# Side-chain swaps in a minibinder against a bacterial GH3 auxin-responsive promoter protein

Target sequence: MNSFKNDWMNYWEERQEDFNTECLAELERFTQATKCPIETQQNVLRDVISVSKESLHWQERGYSHVSDVDDYRKTLPIMRYDDFIPLIEREIRTKGGVLTCSPVLRWLKTSGTTGIPKRVPYTLHWMLNYRIPAMKAMWGTYIRLHPNILSNPYATLDTQTVRENAQDHILGFHSSQLAIAIRG

Starting binder: DVGATIKVILLDSHGDPIRIIIDIYSDGTLSVRVKLKDTEVDPIKYVKKNGNRYLVIFRIEDDHGEESAIVIQIKINSKNKPTPQAYIID

Co-folded model of the target and the binder:
């Protein structure tokens, strides 16, 4: 463990500037989005539509004309999780392409109170376009006040939140720190 | 002809190391080797290059039968050095 800590400090000294710049840029993007919430929500919906548009379920239901909020509200039914169960089972069996055209990296189980856990897809599209940018923006708020915060391997405050929220327990020190790249 | 070698260490949910070695060749292709504790494995991997960015994705199964997805983004920074950012989803 001491070797890992020393390797982390050497890695971080070389990369801190670039990582901090990326986090502050994502914080700025997030900040600007908060100034245009309606437009931002519409853009998020269009993005969600774009990864679903060629999925088998959307093709079979005839949703291909849906392109904005109004089309979505008029066309897609309100559904409960139970309505999705056959589609989720099919998505797992076919290894993708039914509900979304994005690769599914993992099926998360919710901490269901009903005794039957619900499965939620953790997709590559969501990870790259939403989870990672959000984590970087959050780290940007800390980095702005404490530029060297990630040089300390005991900076685990956000890891406890991630650990409690998912079985992807912060990946040790690294899902909230993002990069554990050790040079040989 | 190898242009760069990147070593990435991740910890799984049990605190065990996952060692990943990525060789970036001069033609832009990648070789990815993965070692779980002391055992080398050869997972099926997805590699995509877009400009100065590489995306490497693969899944591993630990000795407890638990599957993890690993996503590595590599960006060539302004100093012409590869800078990996790695994530594990277990």
């Amino acid at each position: 463990m001491n070797s890992f800590k020393n390797d982390w400090m050497n890695y971080w000294e070389e990369r801190q500037e670039d990582f901090n710049t990326e986090c502050l840029a994502e914080l700025e993007r997030f900040t600007q989005a908060t100034k245009c919430p309606i437009e931002t929500q519409q853009n998020v919906l269009r993005d969600v539509i774009s990864v679903s548009k060629e999925s088998l379920h959307w093709q079979e239901r005839g949703y291909s004309h849906v392109s904005d909020v109004d089309d979505y509200r008029k066309t897609l039914p309100i559904m409960r999780y139970d309505d999705f169960i056959p589609l989720i089972e099919r998505e797992i069996r076919t290894k993708g392409g039914v509900l979304t055209c994005s690769p599914v990296l993992r099926w998360l189980k919710t901490s269901g109170t009903t005794g039957i856990p619900k499965r939620v897809p953790y997709t590559l599209h969501w990870m790259l376009n939403y989870r990672i940018p959000a984590m970087k923006a959050m780290w940007g708020t800390y980095i702005r006040l404490h530029p060297n915060i990630l040089s300390n391997p005991y900076a685990t405050l956000d890891t406890q939140t991630v650990r409690e929220n998912a079985q992807d327990h912060i990946l040790g020190f690294h899902s909230s720190q993002l990069a554990i790249a050790i040079r040989g | 002809d190898v242009g760069a070698t990147i070593k990435v260490i991740l910890l799984d949910s049990h605190g065990d190391p996952i060692r990943i070695i990525i060789d970036i060749y001069s033609d832009g292709t990648l070789s990815v080797r993965v070692k779980l504790k002391d055992t080398e494995v050869d997972p099926i991997k997805y590699v995509k290059k877009n400009g100065n960015r590489y995306l490497v994705i693969f899944r591993i199964e630990d000795d407890h039968g638990e599957e993890s997805a690993i996503v590595i983004q590599i960006k060539i920074n302004s100093k012409n050095k590869p800078t990996p950012q790695a994530y594990i989803i277990d």

All structures and changes in binding described here were computed, not measured.

## 1. A4W

With A4W in place, predicted binding was far stronger than for the starting design, which had no reliable pose. In the binder's first strand, Trp4 lay against target Ala181, Ile182 and Arg183, probably offering a broad packing surface that alanine could not. This variant became the current lead.

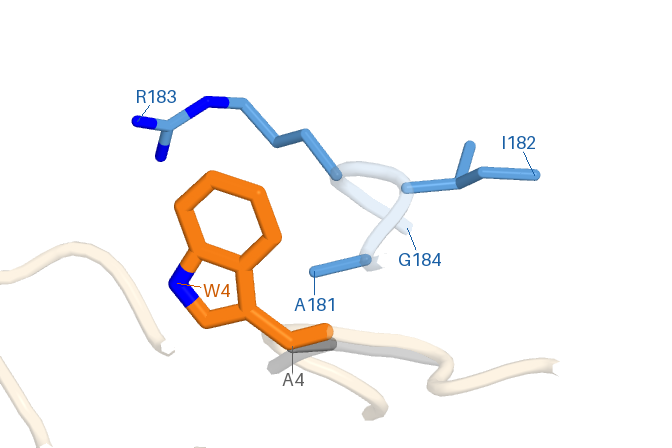
A4W by target Ala181, Ile182 and Arg183, old binder overlaid on the new pose (old side chain gray, new orange, target blue). Dashes in these pictures mark polar contacts in a single prediction; the description keeps to bonds found in a majority of the models.

## 2. L55S and R59N

L55S with R59N left predicted affinity greatly diminished versus the current lead. In strand 5, binder Leu55 had grazed target Leu124 and Leu128, while Arg59 had hydrogen-bonded to the backbone of target Val104 and Leu105. No credible pose remained. Lost hydrophobic surface or asparagine's shorter reach could have been responsible.

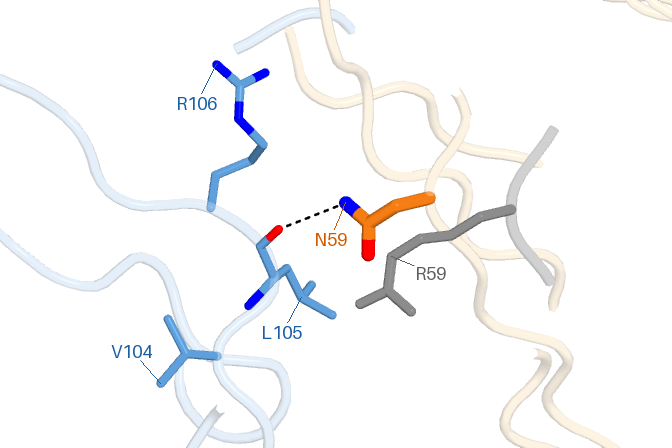
R59N near target Val104, Leu105 and Arg106.

## 3. A86E and D90E

The variant with A86E and D90E was predicted to bind far more weakly than the current lead. Binder Ala86 had brushed target Gly172, Ser176 and Ala179, and the backbone of terminal Asp90 had bonded to target Arg106. The pose became uncertain. Glutamate could in principle keep that backbone bond, so a charge at 86 was a plausible, unproven cause.

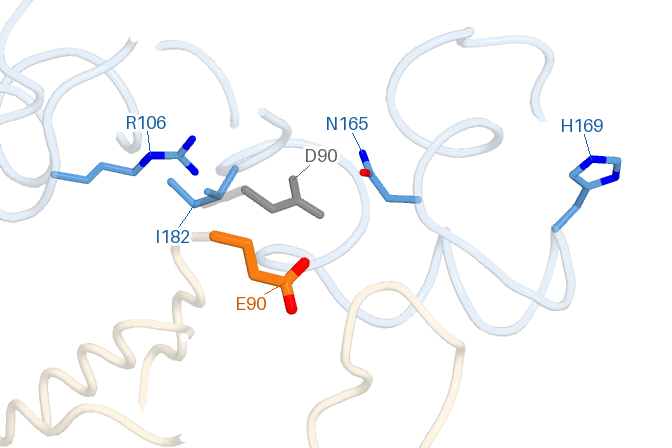
D90E with target Arg106, Asn165, His169 and Ile182.

## 4. V71P

For the binder carrying V71P, modelled association was strongly disfavored relative to the current lead. Binder Val71, in strand 6, had packed against target Leu105 and Met127, whereas the proline variant found no dependable pose. Proline lacks a backbone NH and probably disturbed the strand along with this hydrophobic contact.

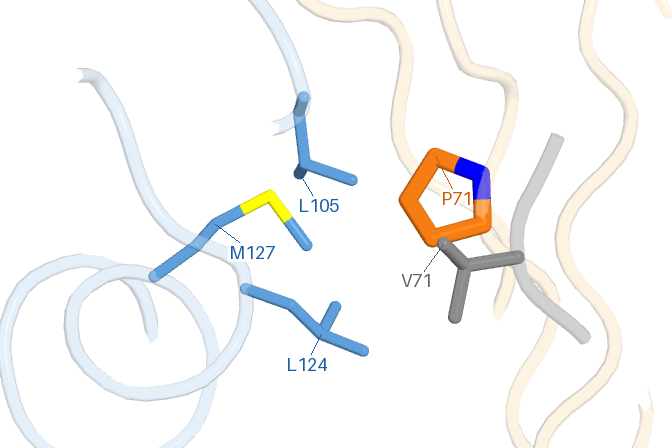
V71P near target Leu105, Leu124 and Met127.

## 5. Y87Q

Once Y87Q was made, predicted recognition of the target deteriorated sharply. Binder Tyr87, in strand 7, had rested on target Met127 and Ile132. With glutamine the binder could not be placed reliably, suggesting that a flexible polar amide was a poor substitute for a ring on this nonpolar patch.

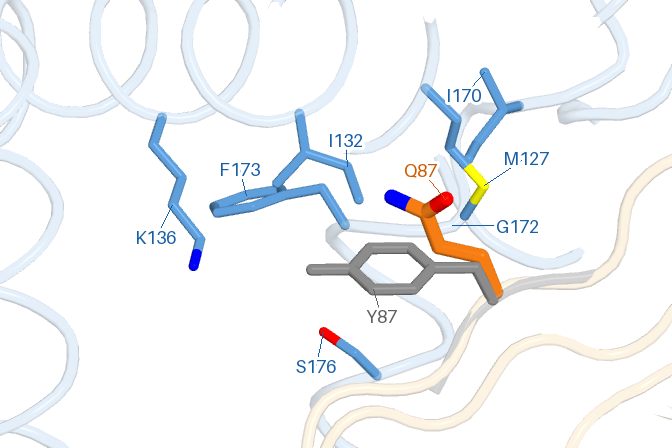
Y87Q near target Met127 and Ile132, with the variant overlaid on the earlier pose.

## 6. K7D and I9V

With K7D and I9V in place, predicted binding was weaker than for the current lead. Binder Lys7 and Ile9 had packed on target Phe4 and made backbone hydrogen bonds to target Ile180 and Leu178, respectively. Val9 still met Phe4, but Asp7 only grazed target Tyr11. The pose shifted, both bonds vanished, and binder Trp4 left target Ala181 and Ile182. Loosening of the first strand may have caused the decline.

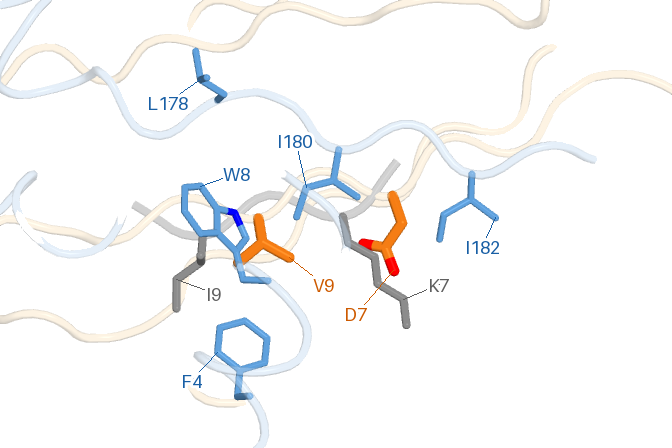
I9V and K7D near target Phe4, Leu178 and Ile180.

## 7. I9V and R59W

I9V with R59W improved predicted affinity over the current lead. Binder Trp59 kept arginine's bond to the backbone of target Leu105, lost that to Val104, and added packing on Lys95 and Leu105. Binder Val9 only skimmed target Ile170 and Leu178, and in the shifted pose Trp4 left target Ala181 and Ile182. The indole's new packing was the likelier benefit, though neither swap was tested alone. Both joined A4W in the current lead.

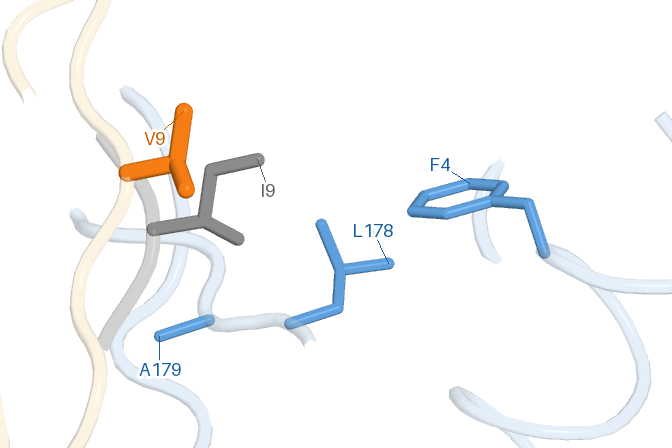
I9V near target Phe4, Leu178 and Ala179.

## 8. T5E and K7D

The variant with T5E and K7D was predicted to bind about as strongly as the current lead. Binder position 5 went from no stable contact to grazing target Ile170 and Leu171. Asp7 packed on Ile170, whereas Lys7 had brushed target Leu178 and Ala179. The first strand's already light engagement may explain why K7D was tolerated here. Neither swap was kept.

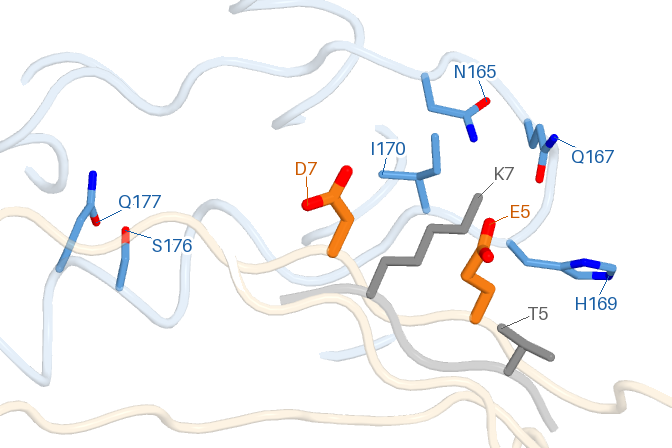
K7D and T5E near target His169, Ile170 and Gln177.

## 9. Y46W

For the binder carrying Y46W, modelled association was on par with the current lead. Tyr46, in binder strand 4, had no lasting target contact, while tryptophan reached target Pro103. The pose moved and binder Tyr87 gained packing on target Leu178, but the added contacts brought no clear benefit, and Tyr46 stayed.

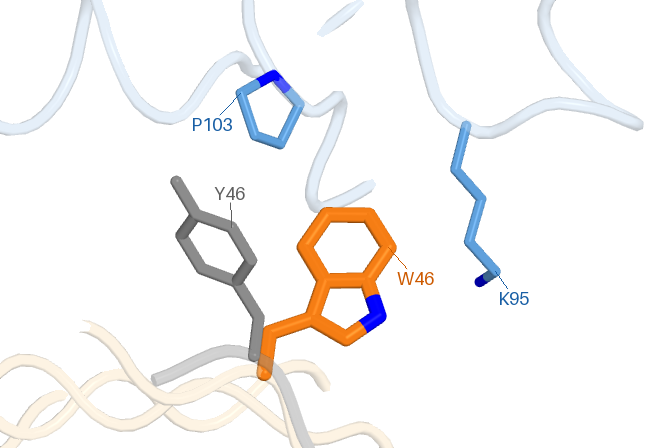
Y46W near target Lys95 and Pro103.

## 10. D12Y and E67K

With D12Y and E67K, predicted recognition deteriorated. Binder position 12 made no persistent contact before or after. In strand 6, Lys67 kept the backbone bond to target Arg106 but lost glutamate's salt bridge to target Lys95. A positive charge beside these basic residues was probably unfavorable, even though binder Glu66 paired with Arg106 in the shifted pose.

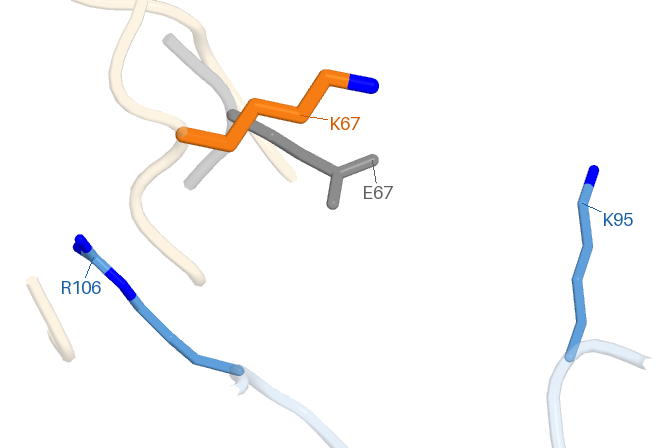
E67K near target Lys95 and Arg106.

## 11. K7R and I89F

With K7R and I89F in place, predicted binding was far weaker than for the current lead. Binder Phe89 kept isoleucine's packing on target Arg106, Tyr122 and Met127 and added Leu105, while Arg7 made only glancing contacts. However, binder Glu67 lost its backbone bond to Arg106, and Gln85 its hydrogen bonds to target Glu22 and Lys136. The bulkier ring may have pushed the binder out of position, although K7R could have contributed.

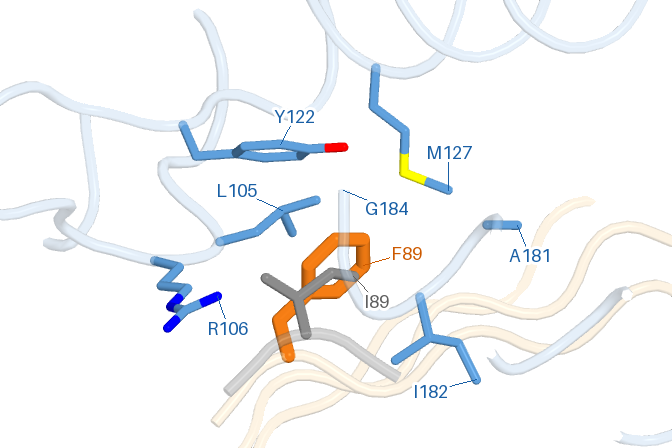
I89F near target Leu105, Arg106, Tyr122 and Met127.

## 12. T5E and E67L

T5E with E67L left predicted affinity about unchanged, and the current lead stayed. Binder position 5 had no steady contact either way. Leu67 gave up the salt bridge to target Lys95 but preserved the backbone bond to target Arg106. That bridge thus seemed dispensable, hinting that lysine's charge had been the greater problem at 67.

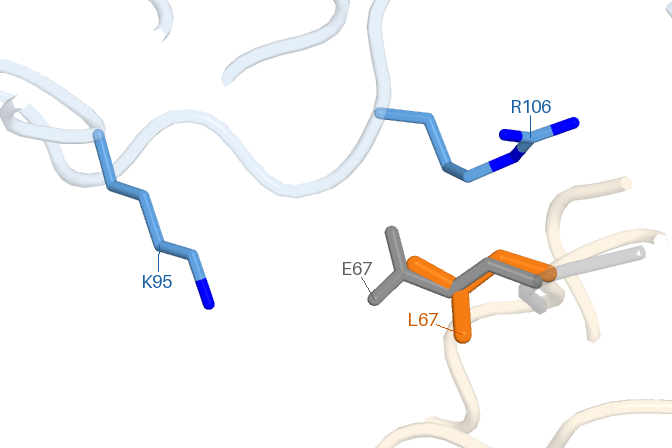
E67L near target Lys95 and Arg106.

## 13. P82A and P84V

The variant with P82A and P84V was predicted to bind more weakly than the current lead. These strand 7 prolines had made backbone hydrogen bonds to target Arg15 and Tyr11, respectively. Ala82 lost contact, Val84 merely grazed Tyr11, and binder Trp59 and Glu67 lost their bonds to target Leu105 and Arg106. The rigid prolines may have held the backbone in a useful shape.

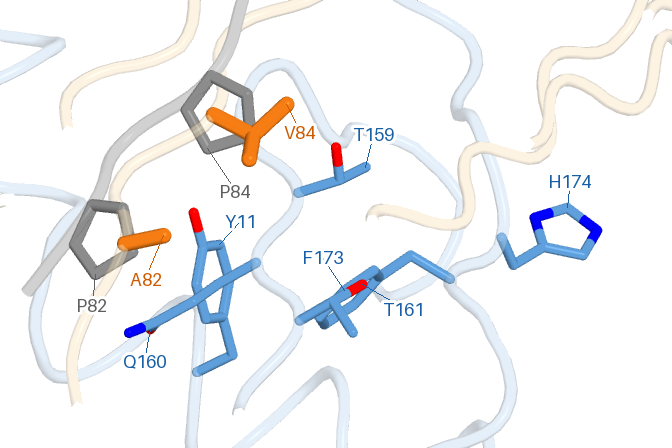
P84V and P82A with target Tyr11, Gln160 and Phe173.

## 14. P84V and D90Q

For the binder carrying P84V and D90Q, modelled association was disfavored relative to the current lead. Binder Val84 kept the backbone bond to target Tyr11 and packed on Ala179, while the backbone at binder position 90 switched from target Arg106 to Arg131. Binder Trp4 regained its packing, but Gln73 left target Leu128 and Tyr87 left target Met127. Those losses may have outweighed the gains, though neither swap could be singled out.

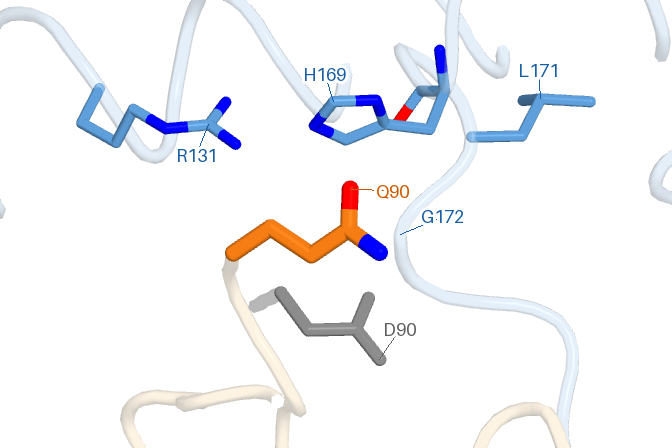
D90Q near target Arg131, with the old binder overlaid on the new pose.

## 15. L55F and E67R

After L55F and E67R, predicted recognition deteriorated greatly. Binder Phe55 packed on target Leu128, which leucine had only brushed, but binder Gln73 lost its contact there. Arg67 kept neither the salt bridge to target Lys95 nor the backbone bond to target Arg106. Charge repulsion would fit the lysine result, although crowding by Phe55 was also possible.

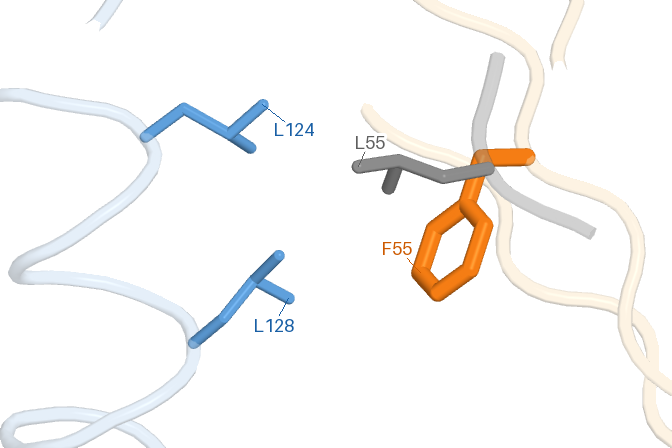
L55F near target Leu124 and Leu128.

## 16. I57V and A86F

With I57V and A86F in place, predicted binding was about the same as for the current lead. Binder Val57 packed on target Leu124 as isoleucine had. Where Ala86 had skimmed target Gly172, Phe86 packed on target Ala179 and made a backbone bond to Val162. Both sites appeared to tolerate another nonpolar side chain, but neither swap was adopted.

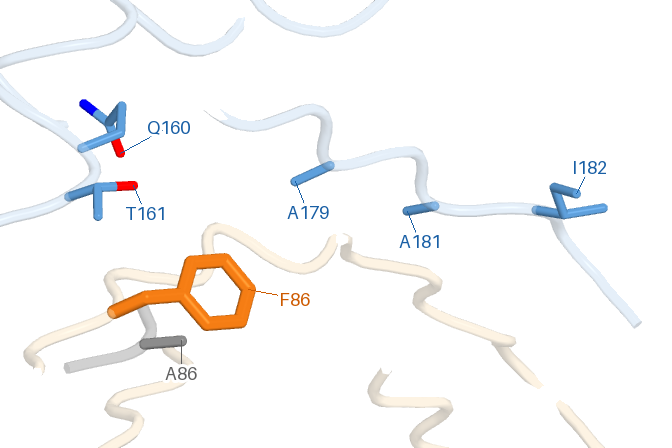
A86F near target Gln160, Thr161 and Ala179.

## 17. T5E and Q85E

T5E with Q85E improved predicted affinity over the current lead, and both were kept. Binder Gln85 had packed on target Phe19 and hydrogen-bonded to Glu22 and Lys136. Glu85 instead formed a salt bridge with Lys136, despite the like charge of nearby Glu22. In the adjusted pose, binder Asn77 and Lys79 gained contacts with target Glu14. Binder Glu5 made no stable contact and had appeared in neutral variants, so Q85E was the likelier contributor, though it was never isolated.

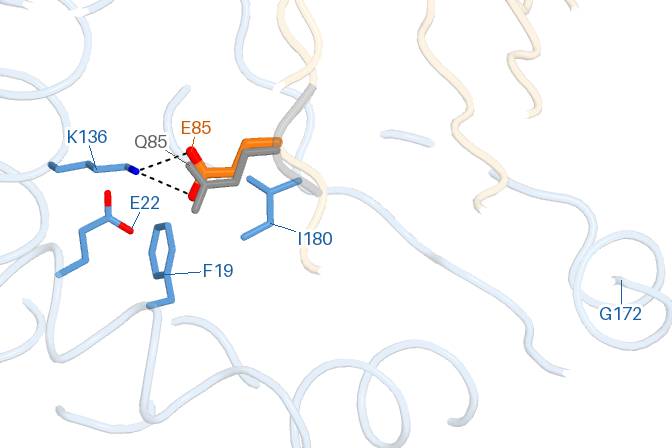
Q85E near target Phe19, Glu22 and Lys136.

## The final design and what the target wants

The best design carried A4W, T5E, I9V, R59W and Q85E. It had a confidently modelled interface and far stronger predicted binding than the start.

Final binder: DVGWEIKVVLLDSHGDPIRIIIDIYSDGTLSVRVKLKDTEVDPIKYVKKNGNRYLVIFWIEDDHGEESAIVIQIKINSKNKPTPEAYIID

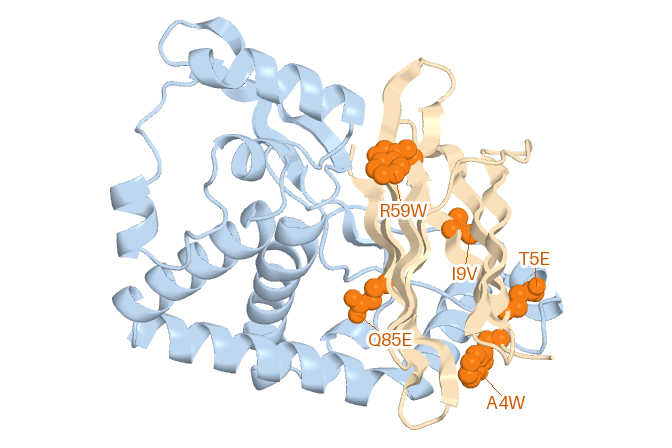
The final complex, with the target pale blue, the binder pale orange and side chains that differ from the start as orange spheres.

The predictions favored binder strands 5 to 7 covering the nonpolar surface around target Leu105, Leu124, Met127 and Ile132. That meant a branched aliphatic residue at 57, valine at 71, tyrosine at 87 and isoleucine at 89, with Trp59 against target Lys95 and Leu105. Trp4 gave a large early gain but had no contact in the final interface.

Around this patch, they favored glutamate at binder 85 facing target Lys136, and backbone bonds from 67 and 90 to target Arg106. Glu67 also ended in a salt bridge with Arg106, though leucine was tolerated there. Binder Asn77, Lys79, Lys81, Pro82 and Thr83 lined the target helix bearing Glu14, Arg15 and Asp18.

The clearest things to avoid were proline at binder 71 and glutamine at 87. Paired swaps also argued, less firmly, against a positive charge at 67, more bulk at 89 and replacing Pro84. Extra contacts did not ensure better predicted binding, especially when established ones were displaced.